Side-chain changes in an antibody Fv against a CheY-like receiver domain

The target is a CheY chemotaxis protein or CheY-like receiver domain from Mucilaginibacter.

Target sequence: MDKINILVIDDNPIEHTIMQRMFDKFQLFPKASHSLDARLSMDIFEQHYSTLDLIPDVVFLDLNMPDFSGWNFLESFENVYKKIKKPVDIYILTSSIDNKDKRLPDQYPFVKACITKPIKMDTLLNLHSLYHSSKAAS

Starting Fv, with the heavy and light chains each numbered sequentially: VH: QVQLQQWGAGLLKPSETLSLTCAVYGGSVIGSLLSWIRQPPGKGLEWIGEILDDELTLYNPSLKSRVTMSVDTSKNQFSLKVSSVTAADTAVYFCARDSASPPPSYVWGKGTTVTVSS VL: QSVLTQPPSASGTPGQRVSISCSGSSSNLGSPFVWWYQQLPGTAPKLLIFLASKRPSGVPDRFSGSKSGTSASLAISGLRSEDEADYYCAANDRRLASFVFGTGTKVTVL

All structures and effects on binding here are computed, and none has been tested by experiment.

Step 1. Heavy L33W/E50V with light R94Y sharply decreases predicted affinity, so the starting design remains the incumbent. There, heavy E50 forms a salt bridge with target R21, heavy L33 grazes target T17 and R21, and light R94 lies against target D24. The variant cannot be placed reliably on the target. Losing the acid that pairs with the target's arginine is a plausible cause, though either aromatic change could contribute.

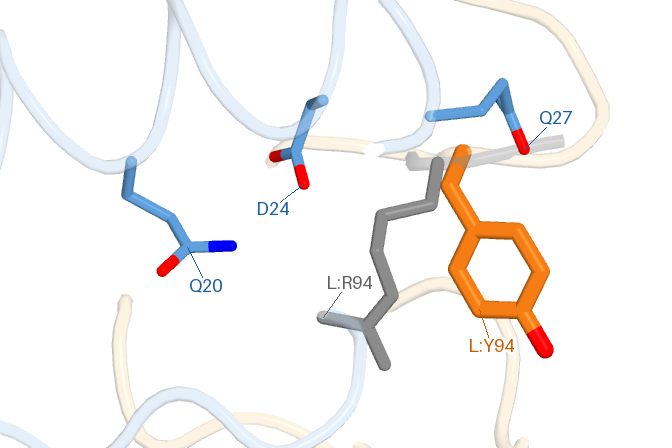
Light R94Y is laid onto the incumbent's pose near target Q20, D24 and Q27, with the old side chain gray, the new one orange and target residues blue. Throughout, dashed lines are the polar contacts of just the one model drawn; the discussion ignores those that don't recur across predictions.

Step 2. With heavy D98S/A100T and light R94P, predicted affinity increases, and all three changes carry forward. In CDR-H3, heavy S98 stays against target I14, which may prefer a neutral neighbor to an acid. Heavy T100 rests on target I14 and E15 and hydrogen bonds through its backbone to target N12, where alanine made only glancing contact. Light P94 makes a backbone hydrogen bond to target Q27, while light A97 takes over the contact with target D24.

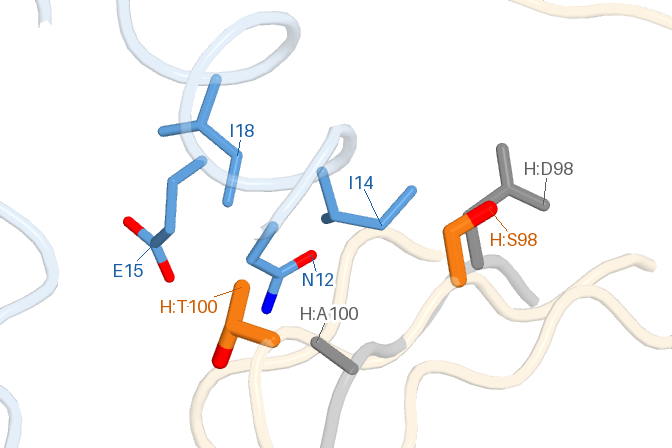
Heavy A100T and D98S are shown with target N12, I14, E15 and I18.

Step 3. Heavy L52I/S99F/Y106M decreases predicted affinity and is dropped. Heavy M106 loses the tyrosine's contact with target I14, heavy I52 keeps target I18 but trades P118 for R21, and heavy F99 remains peripheral. Heavy D53 gains a salt bridge to target K120, but heavy E55 loses its hydrogen bond to the target M121 backbone. That loss and poorer coverage of hydrophobic target I14 may outweigh the gain.

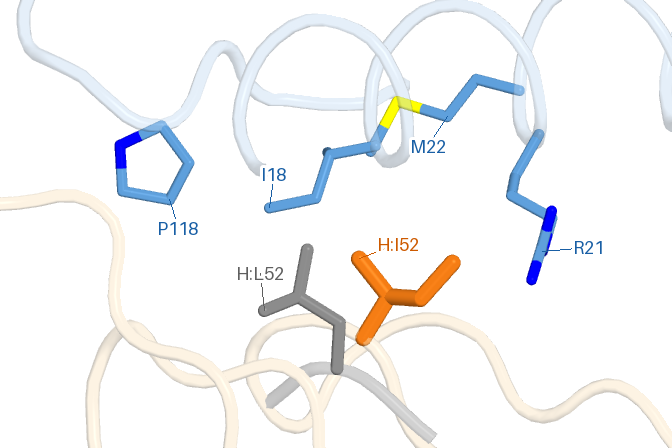
Heavy L52I is shown beside target I18, R21, M22 and P118.

Step 4. Heavy Y106W with light L51I/N92W leaves predicted affinity about the same, and the incumbent stays. Heavy position 106 shifts from target I14 to P13, and light I51 adds target H16. Light W92 lies against target R21 but now hydrogen bonds to target D24 instead. Meanwhile, light P94 and A97 lose their contacts with target Q27 and D24, so gains and losses may cancel.

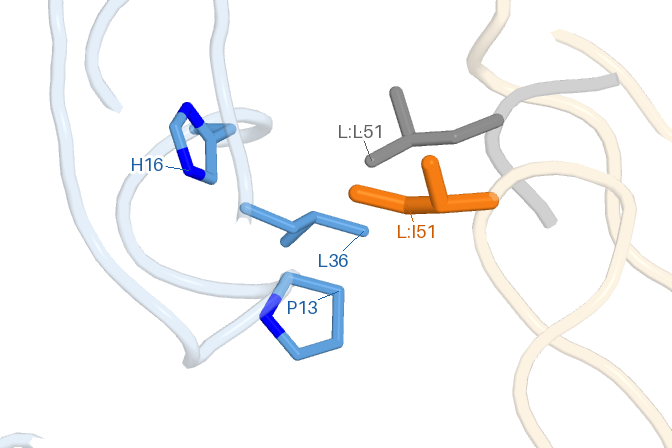
Light L51I appears with target P13, H16 and L36.

Step 5. Pairing heavy L56Q with light N92L brings a large decrease in predicted affinity, and neither is kept. In the incumbent, heavy L56 nestles against target R21, M22 and K25, and light N92 hydrogen bonds to target R21. The variant has no dependable bound model, but both changes look mismatched: glutamine makes a hydrophobic contact polar, and leucine's side chain cannot hydrogen bond.

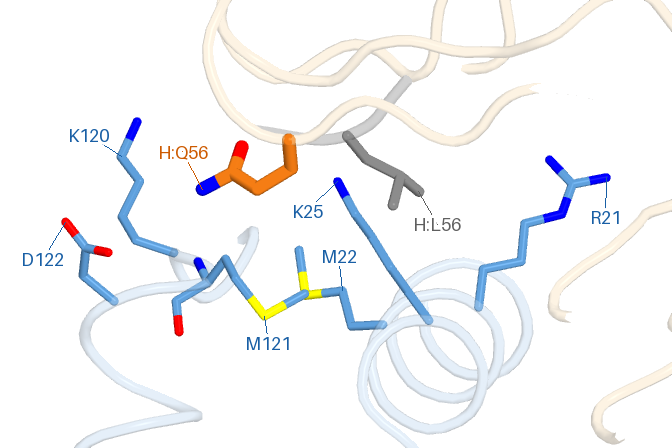
Heavy L56Q is shown near target R21, M22, K25 and M121.

Step 6. For heavy L33V/S99D with light F99W, predicted affinity decreases steeply, leaving the incumbent in place. Light position 99 moves from target R21 to T17. Heavy V33 picks up target I18, but heavy L52 loses target I18 and P118, and heavy E50 no longer packs closely with target R21. The larger ring may disturb this part of the interface, while heavy D99 adds a charge with hardly any contact.

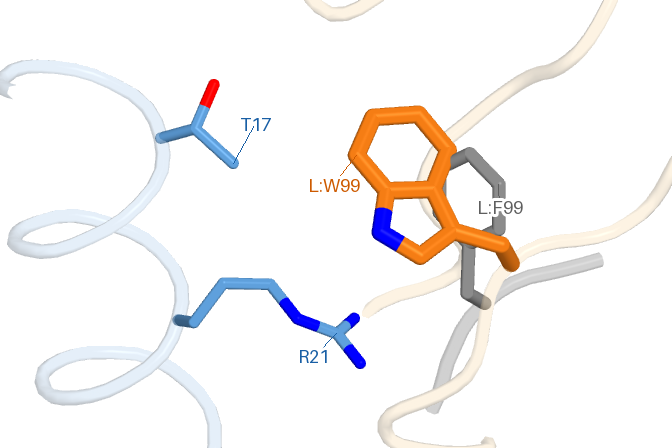
Light F99W is drawn with target T17 and R21.

Step 7. Heavy D53E/L56D greatly decreases predicted affinity and is discarded. Heavy D53 only brushes target P118 in the incumbent, whereas heavy L56 meets target R21, M22 and K25. With no trustworthy pose for the variant, the cause is uncertain. An acid might seem suited to those basic neighbors, but methionine and the long carbon stems of arginine and lysine probably favor leucine.

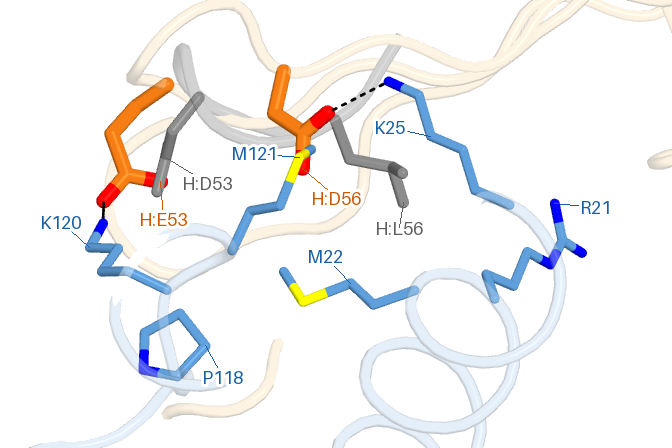
Heavy L56D and D53E appear with target R21, M22, K25 and P118.

Step 8. Combining heavy L33V/S98N with light P94S decreases predicted affinity by a wide margin, so the incumbent holds. Beforehand, heavy L33 skims target T17, heavy S98 touches target I14, and the light P94 backbone bonds to target Q27. No convincing complex emerges afterward. Asparagine may fit poorly beside the isoleucine, or serine may alter the shape of CDR-L3, but the contacts cannot settle this.

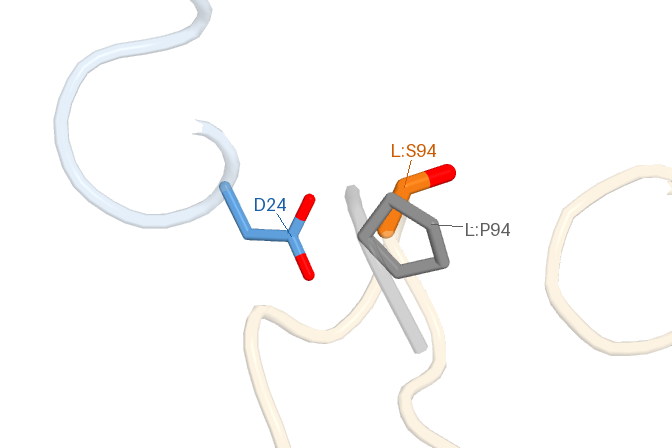
Light P94S is overlaid on the incumbent's pose beside target D24.

Step 9. Heavy T100A with light L51Y increases predicted affinity and becomes the incumbent. In CDR-L2, light Y51 keeps leucine's contacts with target P13 and L36, and also reaches target H34 and hydrogen bonds to its backbone. Heavy A100 touches target N12 and E15, though the backbone hydrogen bond and target I14 contact disappear. Tyrosine's broad ring and polar tip could explain the gain, but its effect is not isolated.

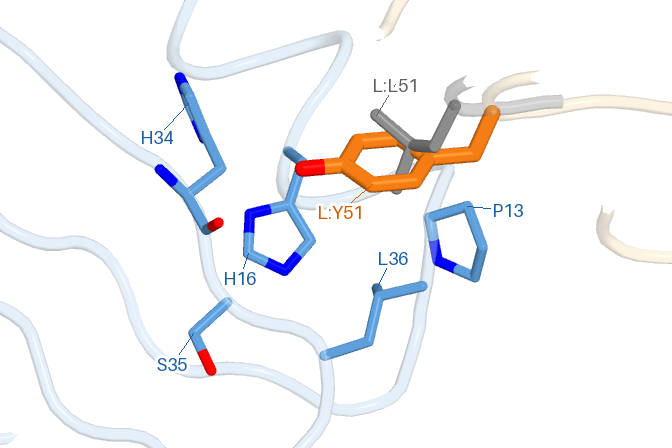
Light L51Y is shown among target P13, H16, H34 and L36.

Step 10. With heavy E50D/L58E/S99V, predicted affinity decreases sharply, and nothing carries forward. The incumbent pairs heavy E50 with target R21 and lays heavy L58 across target R21 and K25, while heavy S99 scarcely reaches target I14. The variant's placement is uncertain. Aspartate may be too short for the salt bridge, and glutamate may replace leucine's nonpolar surface poorly.

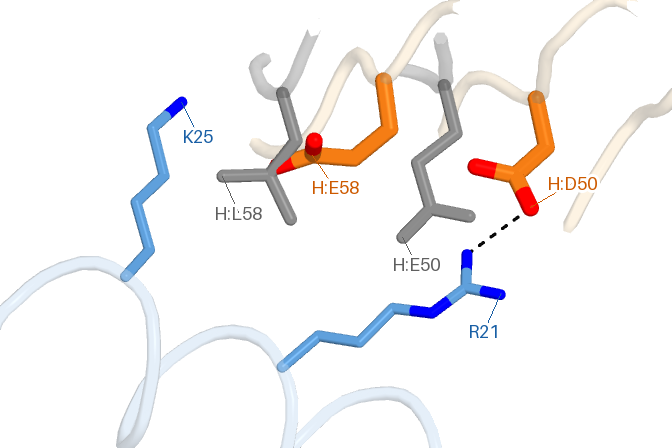
Heavy L58E and E50D are drawn with target R21 and K25.

Step 11. Light F50A/Y51Q makes little difference to predicted affinity, so the incumbent is retained. Light A50, a framework residue, still touches target P13. Light Q51 gives up target P13 and H34, keeps L36 and adds H16. Light W35 loses target T17, but light K54 gains a hydrogen bond to the target D11 backbone, which may compensate. This patch appears to accept more than one arrangement.

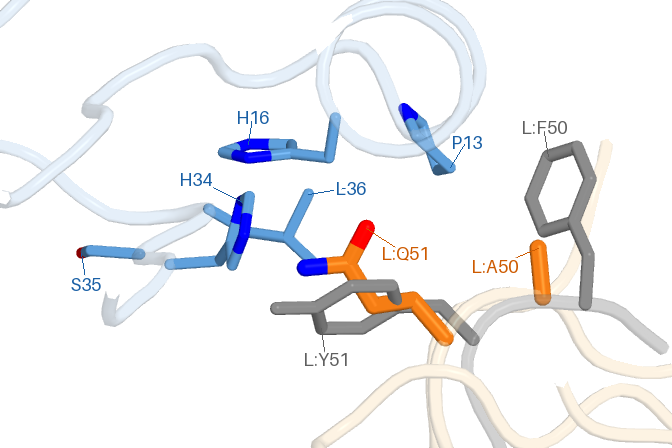
Light Y51Q and F50A appear beside target P13, H16, H34 and L36.

Step 12. Heavy L56D with light A97H produces a large decrease in predicted affinity and is set aside. No reliable pose shows the new contacts. Aspartate again replaces the leucine against target R21, M22 and K25, and histidine may crowd the spot where light A97 meets target D24. The repeated pattern suggests heavy L56 matters, although each replacement has come with another change.

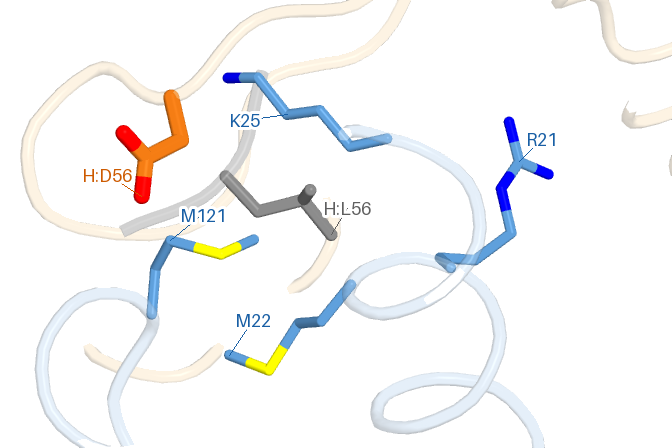
Heavy L56D is shown with target R21, M22, K25 and M121.

Step 13. After heavy T57E with light F33N/N92H, predicted affinity decreases greatly, and the incumbent stands. Light F33 spans target H16, T17, Q20 and H34, whereas asparagine only grazes target T17. Heavy position 57 loses its backbone hydrogen bond to target K25, and heavy L56 and L58 also lose that lysine. Light H92 hydrogen bonds to target D24 as well as R21, apparently too little to offset the lost packing.

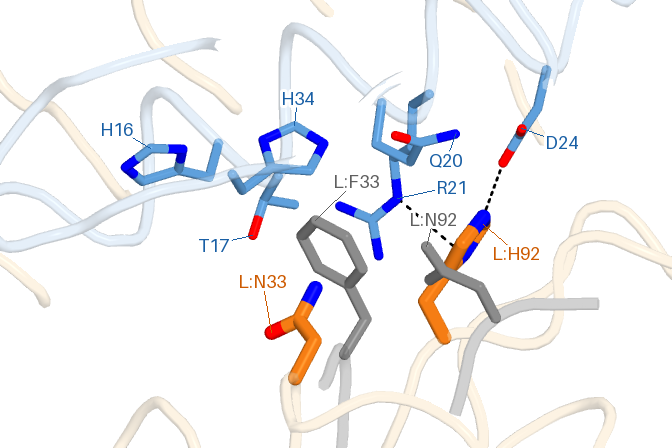
Light F33N and N92H are drawn with target H16, T17, Q20, R21, D24 and H34.

Step 14. Heavy E55Y with light Y51S/P94Y strongly decreases predicted affinity and is not kept. Heavy Y55 touches target M22 and M121 but forfeits the salt bridge to target K120 and the hydrogen bond to the target M121 backbone. Light S51 hardly reaches the patch tyrosine covered, and light Y94 exchanges the bond to target Q27 for contact with Q20. Any of these losses could contribute.

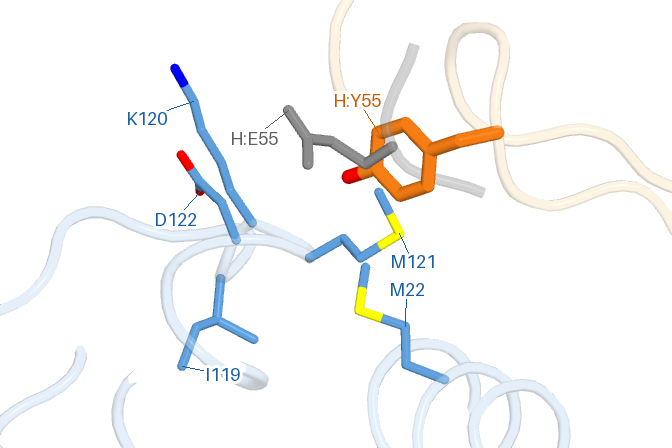
Heavy E55Y appears with target M22, K120 and M121.

Step 15. With heavy S98T and light P94R, predicted affinity increases, and both changes are kept. Heavy T98 stays against target I14, where its extra methyl group may improve the fit. Light R94 retains the backbone hydrogen bond to target Q27, lies against target D24 and hydrogen bonds to the target P30 backbone. Its positive charge plausibly suits the nearby acid. Elsewhere, heavy A100 gains a backbone hydrogen bond to target N12, while light Y51 loses target H34.

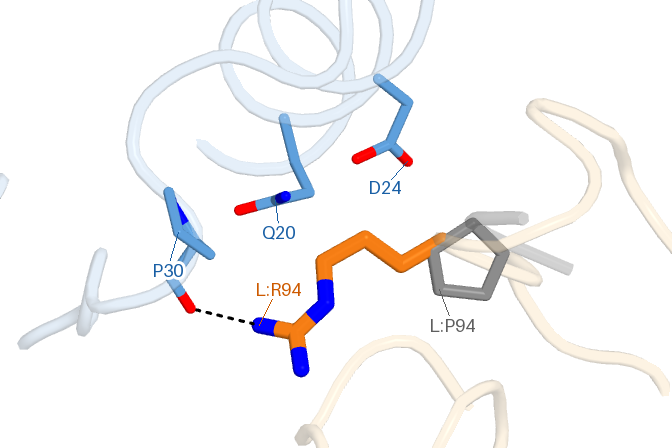
Light P94R is shown near target Q20, D24 and P30.

The step 15 design is the best overall, with a confidently modeled interface and much higher predicted affinity than the start. Heavy position 100 and light position 94 have returned to their starting residues, so the net difference is just heavy D98T and light L51Y.

Final sequence: VH: QVQLQQWGAGLLKPSETLSLTCAVYGGSVIGSLLSWIRQPPGKGLEWIGEILDDELTLYNPSLKSRVTMSVDTSKNQFSLKVSSVTAADTAVYFCARTSASPPPSYVWGKGTTVTVSS VL: QSVLTQPPSASGTPGQRVSISCSGSSSNLGSPFVWWYQQLPGTAPKLLIFYASKRPSGVPDRFSGSKSGTSASLAISGLRSEDEADYYCAANDRRLASFVFGTGTKVTVL

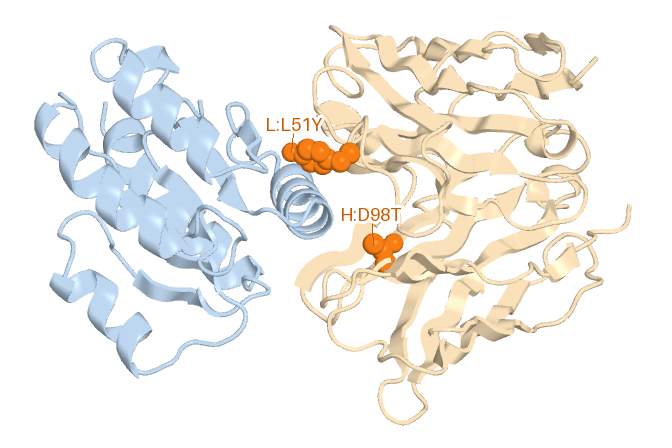
The whole final complex shows the target in pale blue and the binder in pale orange, with heavy D98T and light L51Y as orange spheres.

Against this target, the predictions favor surrounding target R21 with both polar partners and nonpolar surface: glutamate at heavy 50 for the salt bridge, asparagine at light 92 for a hydrogen bond, phenylalanine at light 99, and leucines at heavy 56 and 58. Those leucines also cover target K25, which bonds to the heavy T57 backbone. A glutamate at heavy 55 engages target K120 and the M121 backbone.

Around target P13 and I14, the models favor a small neutral residue such as threonine at heavy 98, an aromatic at heavy 106 and tyrosine at light 51, although light F50A/Y51Q is tolerated. Aromatic light F33 and W35 cover the helix around target T17, while light R94 and the small light A97 meet target D24.

The predictions argue against making the heavy 56 and 58 leucines polar or acidic just because the target is basic there. They also disfavor removing or shortening the salt-bridging glutamates, shrinking light F33 and enlarging light F99. Each of these cautions is inferred from changes made in combination.